# Antibody Fv variants against a DUF6916 domain-containing protein

An aspartate ringed by antibody hydroxyl groups marked the modelled binding site on the target, a DUF6916 domain-containing protein from Burkholderiaceae. All structures and outcomes here were computed, and none was checked by experiment.

Target sequence: MSVLPTHDELVQLLGQVLTIETADEAALPLTQTRLTDAPAGLPMDSSYDCYLAHFELPANVRLPQDTYRFRVPDGRHWLLFVSPTRPLASGAGTLCAVIHRKKSDDQAATGLATPHA

Starting Fv: VH: EVQLLESGGGLVQPGGSLRLSCAASGFTFSSEEDSWVRQAPGKGLEWVSSIISNTGSTYYADSVKGRFTISRDNSKNTLYLQMNSLRAEDTAVYYCARHEYDDDDFSDVKHVWGQGTTVTVSS VL: QAVLTQPASLSASPGASASLTCTLRSGINVGRYYIYWYQQKPGSPPQYLLRYGSESLKQQGSGVPSRFSGSKDASANAGILLISGLQSEDEADYYCMIRQSHGWVFGGGTKLTVL

Binder residues carry HC (heavy chain) or LC (light chain), and unprefixed residues belong to the target. Numbering runs sequentially along each chain and follows no antibody scheme.

The aspartate, D37, accepted hydrogen bonds from HC T55, HC S57 and HC Y59 in CDR-H2. In CDR-H3, HC Y101 and HC F106 lay against the surface around R34, while CDR-L1 faced the helix bearing D8 and Q12. Each trial was compared with the reference, the best design up to that point.

## Trial 1: LC R32W and LC Y33F

Together, LC R32W and LC Y33F were predicted to weaken binding greatly. LC R32 had formed a salt bridge with D8, and LC Y33 had rested on Q12. Removing a positive charge and a hydroxyl may have suited this polar helix poorly, but the variant could not be placed reliably, so its contacts remained unknown.

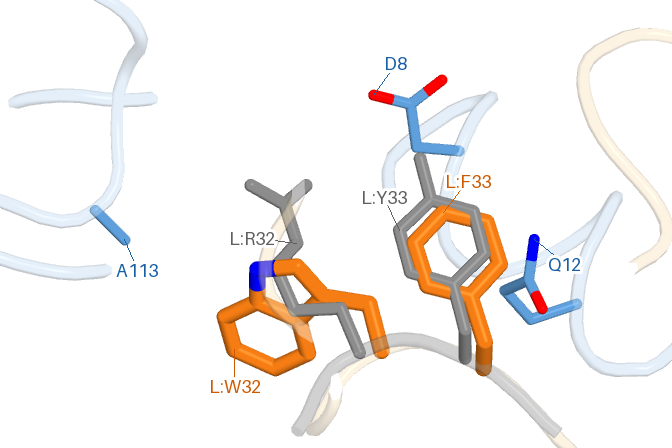
LC R32W and LC Y33F overlaid on the earlier pose, with old side chains gray, new ones orange, and target D8, Q12 and A113 blue. Throughout, dashed lines are the polar contacts of just the one model drawn; the text counts only contacts that most of the models share.

## Trial 2: LC Y33K

LC Y33K was predicted to strengthen binding and became the reference. The lysine kept the contact with Q12 and added a salt bridge to D8, probably because its long chain could lie along the helix and deliver a charge to the acid. In CDR-L3, LC R99 and LC H102 also gained contact with V11, and LC H102 bonded to the A38 backbone.

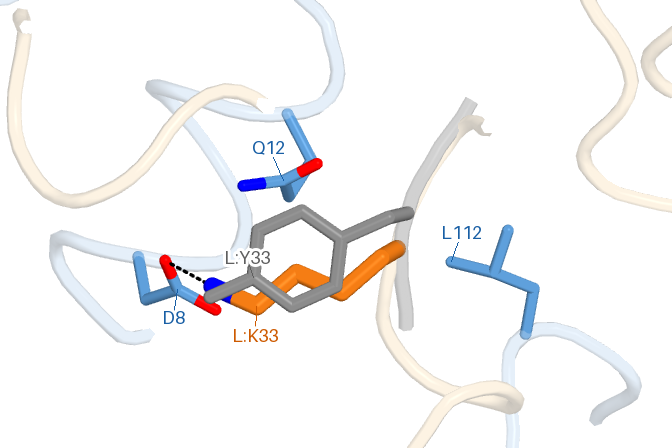
LC Y33K with target D8, Q12 and L112.

## Trial 3: HC N54S and HC S107G

Stronger binding was predicted for HC N54S with HC S107G, and both were carried forward. HC N54 had hydrogen-bonded to T36 and leaned on L88, whereas the serine only grazed them. HC S107 had lacked a stable contact, but the glycine made a backbone hydrogen bond to R34. Glycine's flexibility may have let CDR-H3 settle closer, although neither mutation was tested alone.

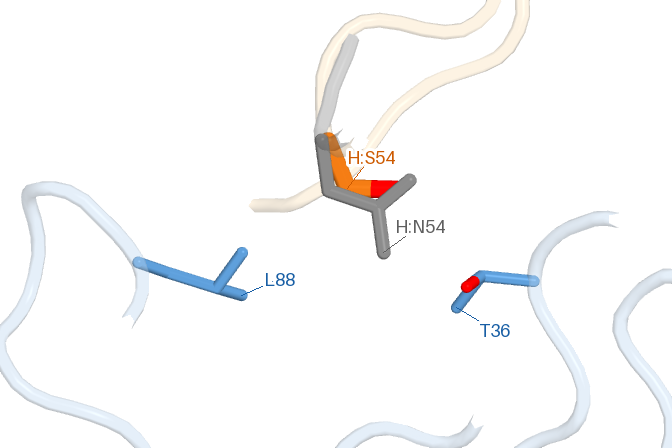
HC N54S with target T36 and L88.

## Trial 4: HC I52R

HC I52R, in CDR-H2, was predicted to weaken binding and was dropped. The arginine retained isoleucine's contact with D37, reached L14 and bonded to the T36 backbone, but formed no salt bridge. Other hydrogen bonds appeared, while HC S31 lost its bond to E56, LC R51 lost its bond to Q16, and HC Y101 left G15. Accommodating the long, charged side chain may have cost more than it returned.

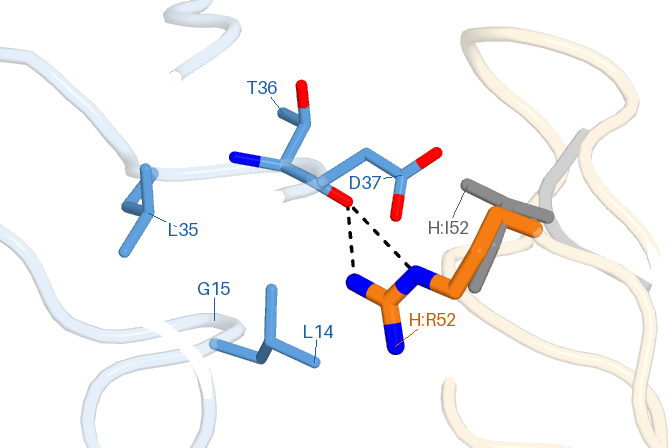
HC I52R with target L14, T36 and D37.

## Trial 5: HC I52F and LC H102N

Pairing HC I52F with LC H102N left predicted binding about the same, so the reference stood. The phenylalanine touched L14 as well as D37, while the asparagine gave up histidine's contacts with V11 and A38. Either both mutations were tolerated or their effects cancelled.

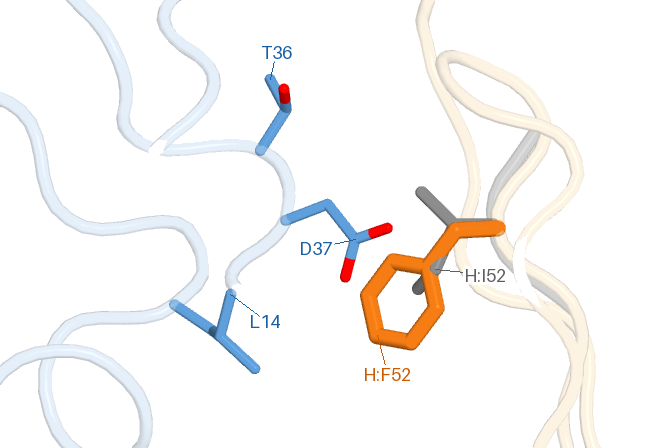
HC I52F with target L14, T36 and D37.

## Trial 6: LC R32D and LC H102N

LC R32D and LC H102N made little difference to predicted binding and were not kept. In this reference LC R32 only brushed D8 and Q12, as did the aspartate, and LC N102 again had no lasting contact. The charge reversal was perhaps tolerated because LC K33 now paired with D8.

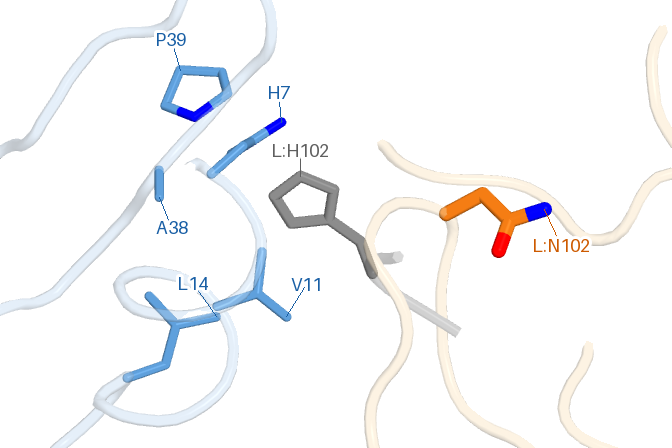
LC H102N with target H7, V11, L14 and A38.

## Trial 7: HC D103A

Predicted binding was essentially unchanged by HC D103A, which was set aside. This CDR-H3 aspartate had sat against the similarly charged E56 while hydrogen-bonding to S90. Alanine scarcely reached E56 and could not make that bond, so relief from repulsion may have balanced the lost contacts.

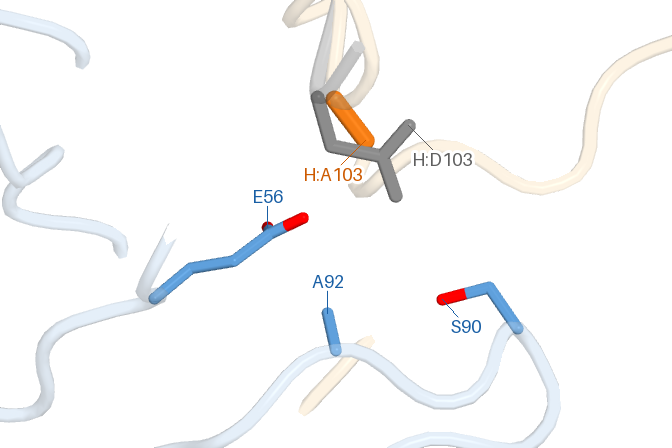
HC D103A with target E56, S90 and A92.

## Trial 8: LC R32Y and LC S56L

The combination of LC R32Y and LC S56L was predicted to weaken binding. Both original residues had only skimmed the target. The tyrosine settled on T114 and P115 near the target's C-terminus, the CDR-L2 leucine met D74, and LC K33 lost its packing against Q12. A disturbed CDR-L1 or a nonpolar group beside an acid could have been responsible, and neither mutation was retained.

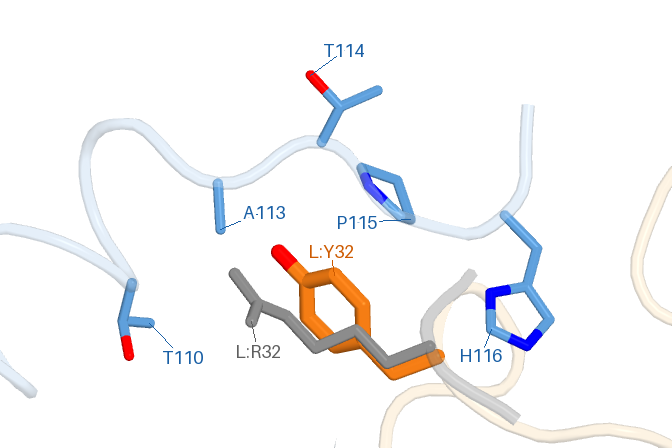
LC R32Y with target T110, T114 and P115.

## Trial 9: LC R51Y and LC H102L

Much weaker binding was predicted for LC R51Y with LC H102L, and the pair was discarded. The framework residue LC R51 had hydrogen-bonded to Q16, but in a shifted pose the tyrosine merely grazed Q65. The leucine lay on P64 and Y68 instead of V11 and A38. LC Y34 also lost its bond to Q16, and HC F106 its contact with E56. The displacement probably mattered, though it could not be assigned to either mutation.

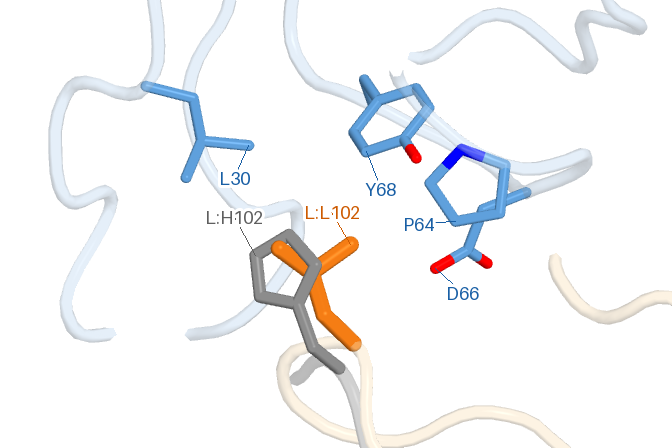
LC H102L with target P64, D66 and Y68, the old binder overlaid on the new pose.

## Trial 10: HC S31W

HC S31W was predicted to weaken binding, leaving the reference in place. The CDR-H1 serine had hydrogen-bonded to E56. Tryptophan instead covered G15, R34 and T36 and bonded to the T36 backbone, while HC F106 lost contact with E56 and L57. The large ring may have crowded a surface that CDR-H3 already occupied.

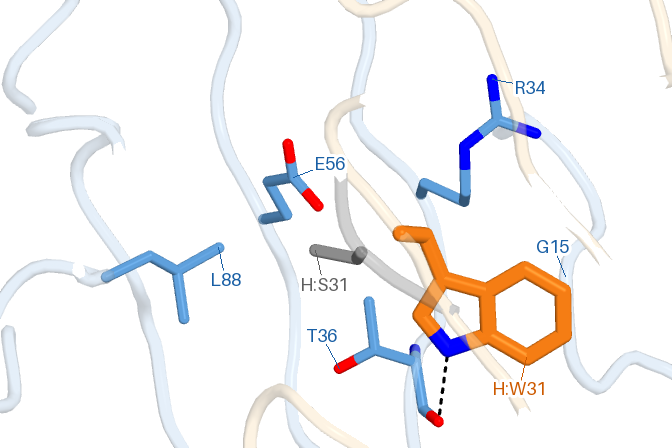
HC S31W with target G15, R34, T36 and E56.

## Trial 11: HC E32S and LC Y34I

HC E32S and LC Y34I were jointly predicted to strengthen binding, giving a new reference. Neither HC E32 nor its replacement held a steady contact. The isoleucine preserved the backbone hydrogen bond to Q12 but shed tyrosine's contacts with L13 and Q16. LC L57 came to rest on Q16, which lost its bond to LC R51, and HC S54 settled against L88. These exchanges did not clearly explain the gain.

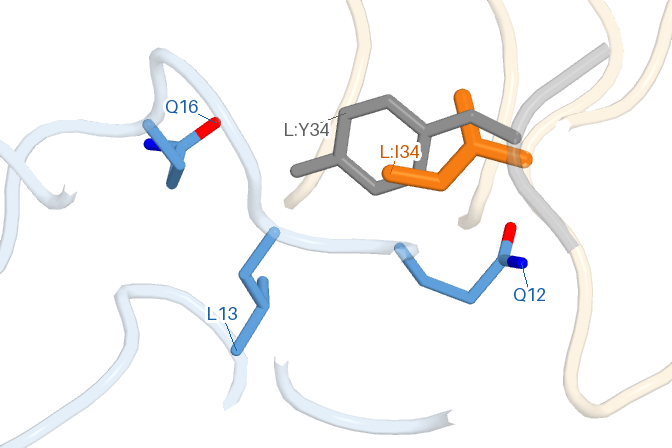
LC Y34I with target Q12, L13 and Q16.

## Trial 12: LC H102N

On its own, LC H102N had no appreciable effect on predicted binding, and the histidine stayed. It had touched H7, V11 and A38 and bonded to the A38 backbone, none of which asparagine maintained. Those contacts apparently contributed little, consistent with the earlier pairs containing this mutation.

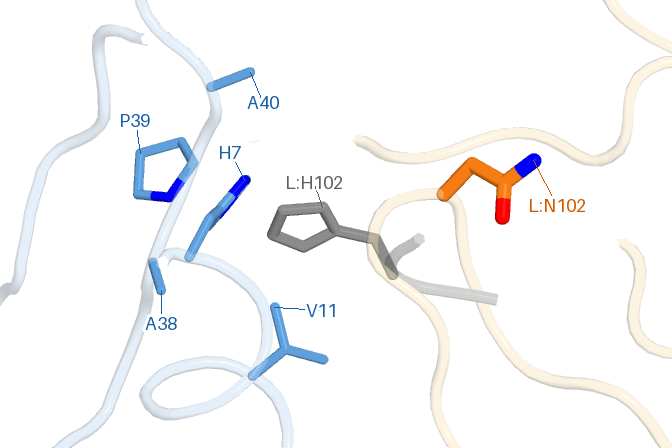
LC H102N with target H7, V11, A38 and A40.

## Trial 13: HC T55K and LC K33H

With HC T55K and LC K33H, binding was predicted to weaken, so both were dropped. HC K55 stayed against H54 but exchanged threonine's hydrogen bond to D37 for one to T85. LC H33 touched and hydrogen-bonded to Q12, without lysine's salt bridge to D8. Each mutation thus released a target aspartate, a plausible cost, although their effects were not separated and other contacts also changed.

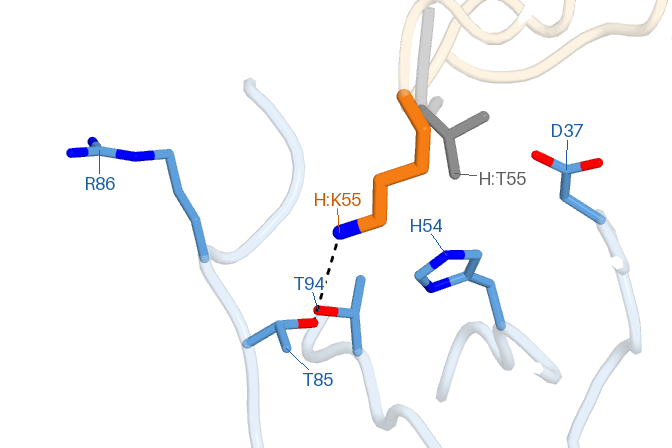
HC T55K with target D37, H54 and T85.

## Trial 14: HC Y101F

HC Y101F was predicted to leave binding much as it was and was not adopted. Phenylalanine covered G15, R34 and T36 just as tyrosine had, although HC S54 slipped off L88. The hydroxyl therefore seemed dispensable in this reference.

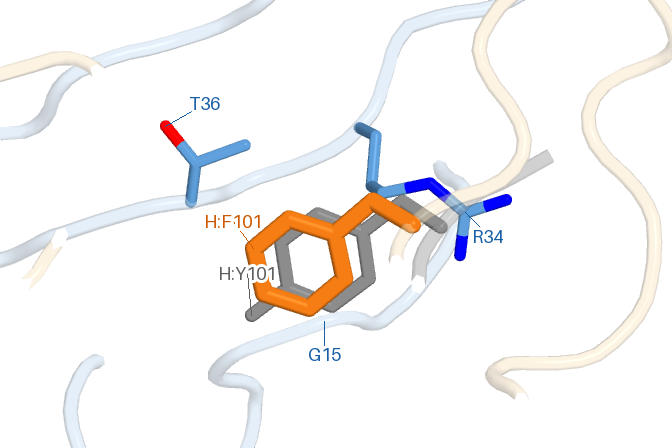
HC Y101F with target G15, R34 and T36.

## Trial 15: LC S56N and LC H102V

LC S56N with LC H102V was predicted neither to strengthen nor to weaken binding noticeably, and the reference was retained. The asparagine lay against D74 as serine had, keeping a polar group beside the acid. The valine touched L14 in place of H7, V11 and A38, again suggesting that histidine's contacts were optional.

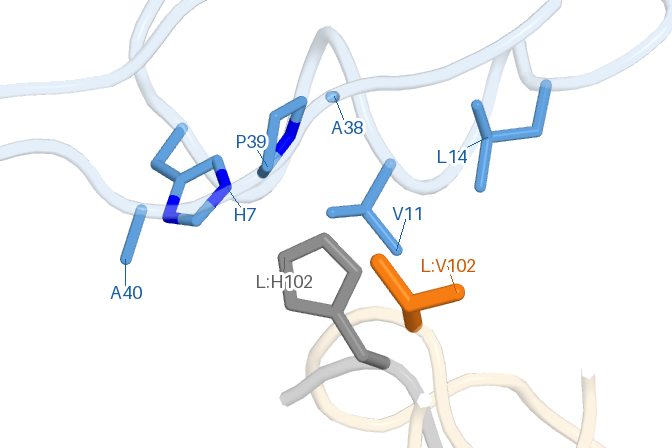
LC H102V with target H7, V11, L14 and A38.

## The design with HC E32S, HC N54S, HC S107G, LC Y33K and LC Y34I

The reference from trial 11 was the best design overall. It was predicted to bind far more strongly than the starting Fv, and its interface was modelled with confidence.

Final Fv: VH: EVQLLESGGGLVQPGGSLRLSCAASGFTFSSSEDSWVRQAPGKGLEWVSSIISSTGSTYYADSVKGRFTISRDNSKNTLYLQMNSLRAEDTAVYYCARHEYDDDDFGDVKHVWGQGTTVTVSS VL: QAVLTQPASLSASPGASASLTCTLRSGINVGRKIIYWYQQKPGSPPQYLLRYGSESLKQQGSGVPSRFSGSKDASANAGILLISGLQSEDEADYYCMIRQSHGWVFGGGTKLTVL

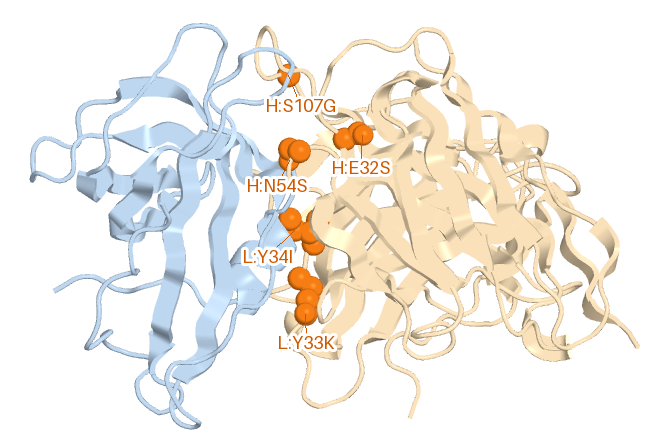
The whole final complex, with the target pale blue, the binder pale orange and side chains that differ from the start as orange spheres.

## What the predictions favored

On the heavy chain, the favored designs kept the hydroxyls of HC T55, HC S57 and HC Y59 around D37, with a hydrophobic residue at HC 52 and a small hydrogen-bonding one at HC 31, facing E56. Aromatic rings covered the R34 region: either tyrosine or phenylalanine at HC 101, and HC F106, which was never varied. Glycine at HC 107 offered its backbone to R34. Like the serines at HC 32 and HC 54, it was supported only as part of a pair.

On the light chain, the clearest preference was lysine at LC 33, which reached D8 while lying on Q12. LC I34 and LC R99 held Q12 through backbone hydrogen bonds, and LC L57 provided nonpolar packing against Q16, V72 and P73. Small polar residues suited LC 56, while LC 102 accepted histidine, asparagine or valine.

The predictions disfavored arginine at HC 52 and tryptophan at HC 31, even though both added contacts. They also went against pairs that put an aromatic ring at LC 32, combined LC R51Y with LC H102L, or removed the bonds from HC T55 to D37 and LC K33 to D8. Overall, they favored matching the target's aspartates with polar or positive partners over adding bulk.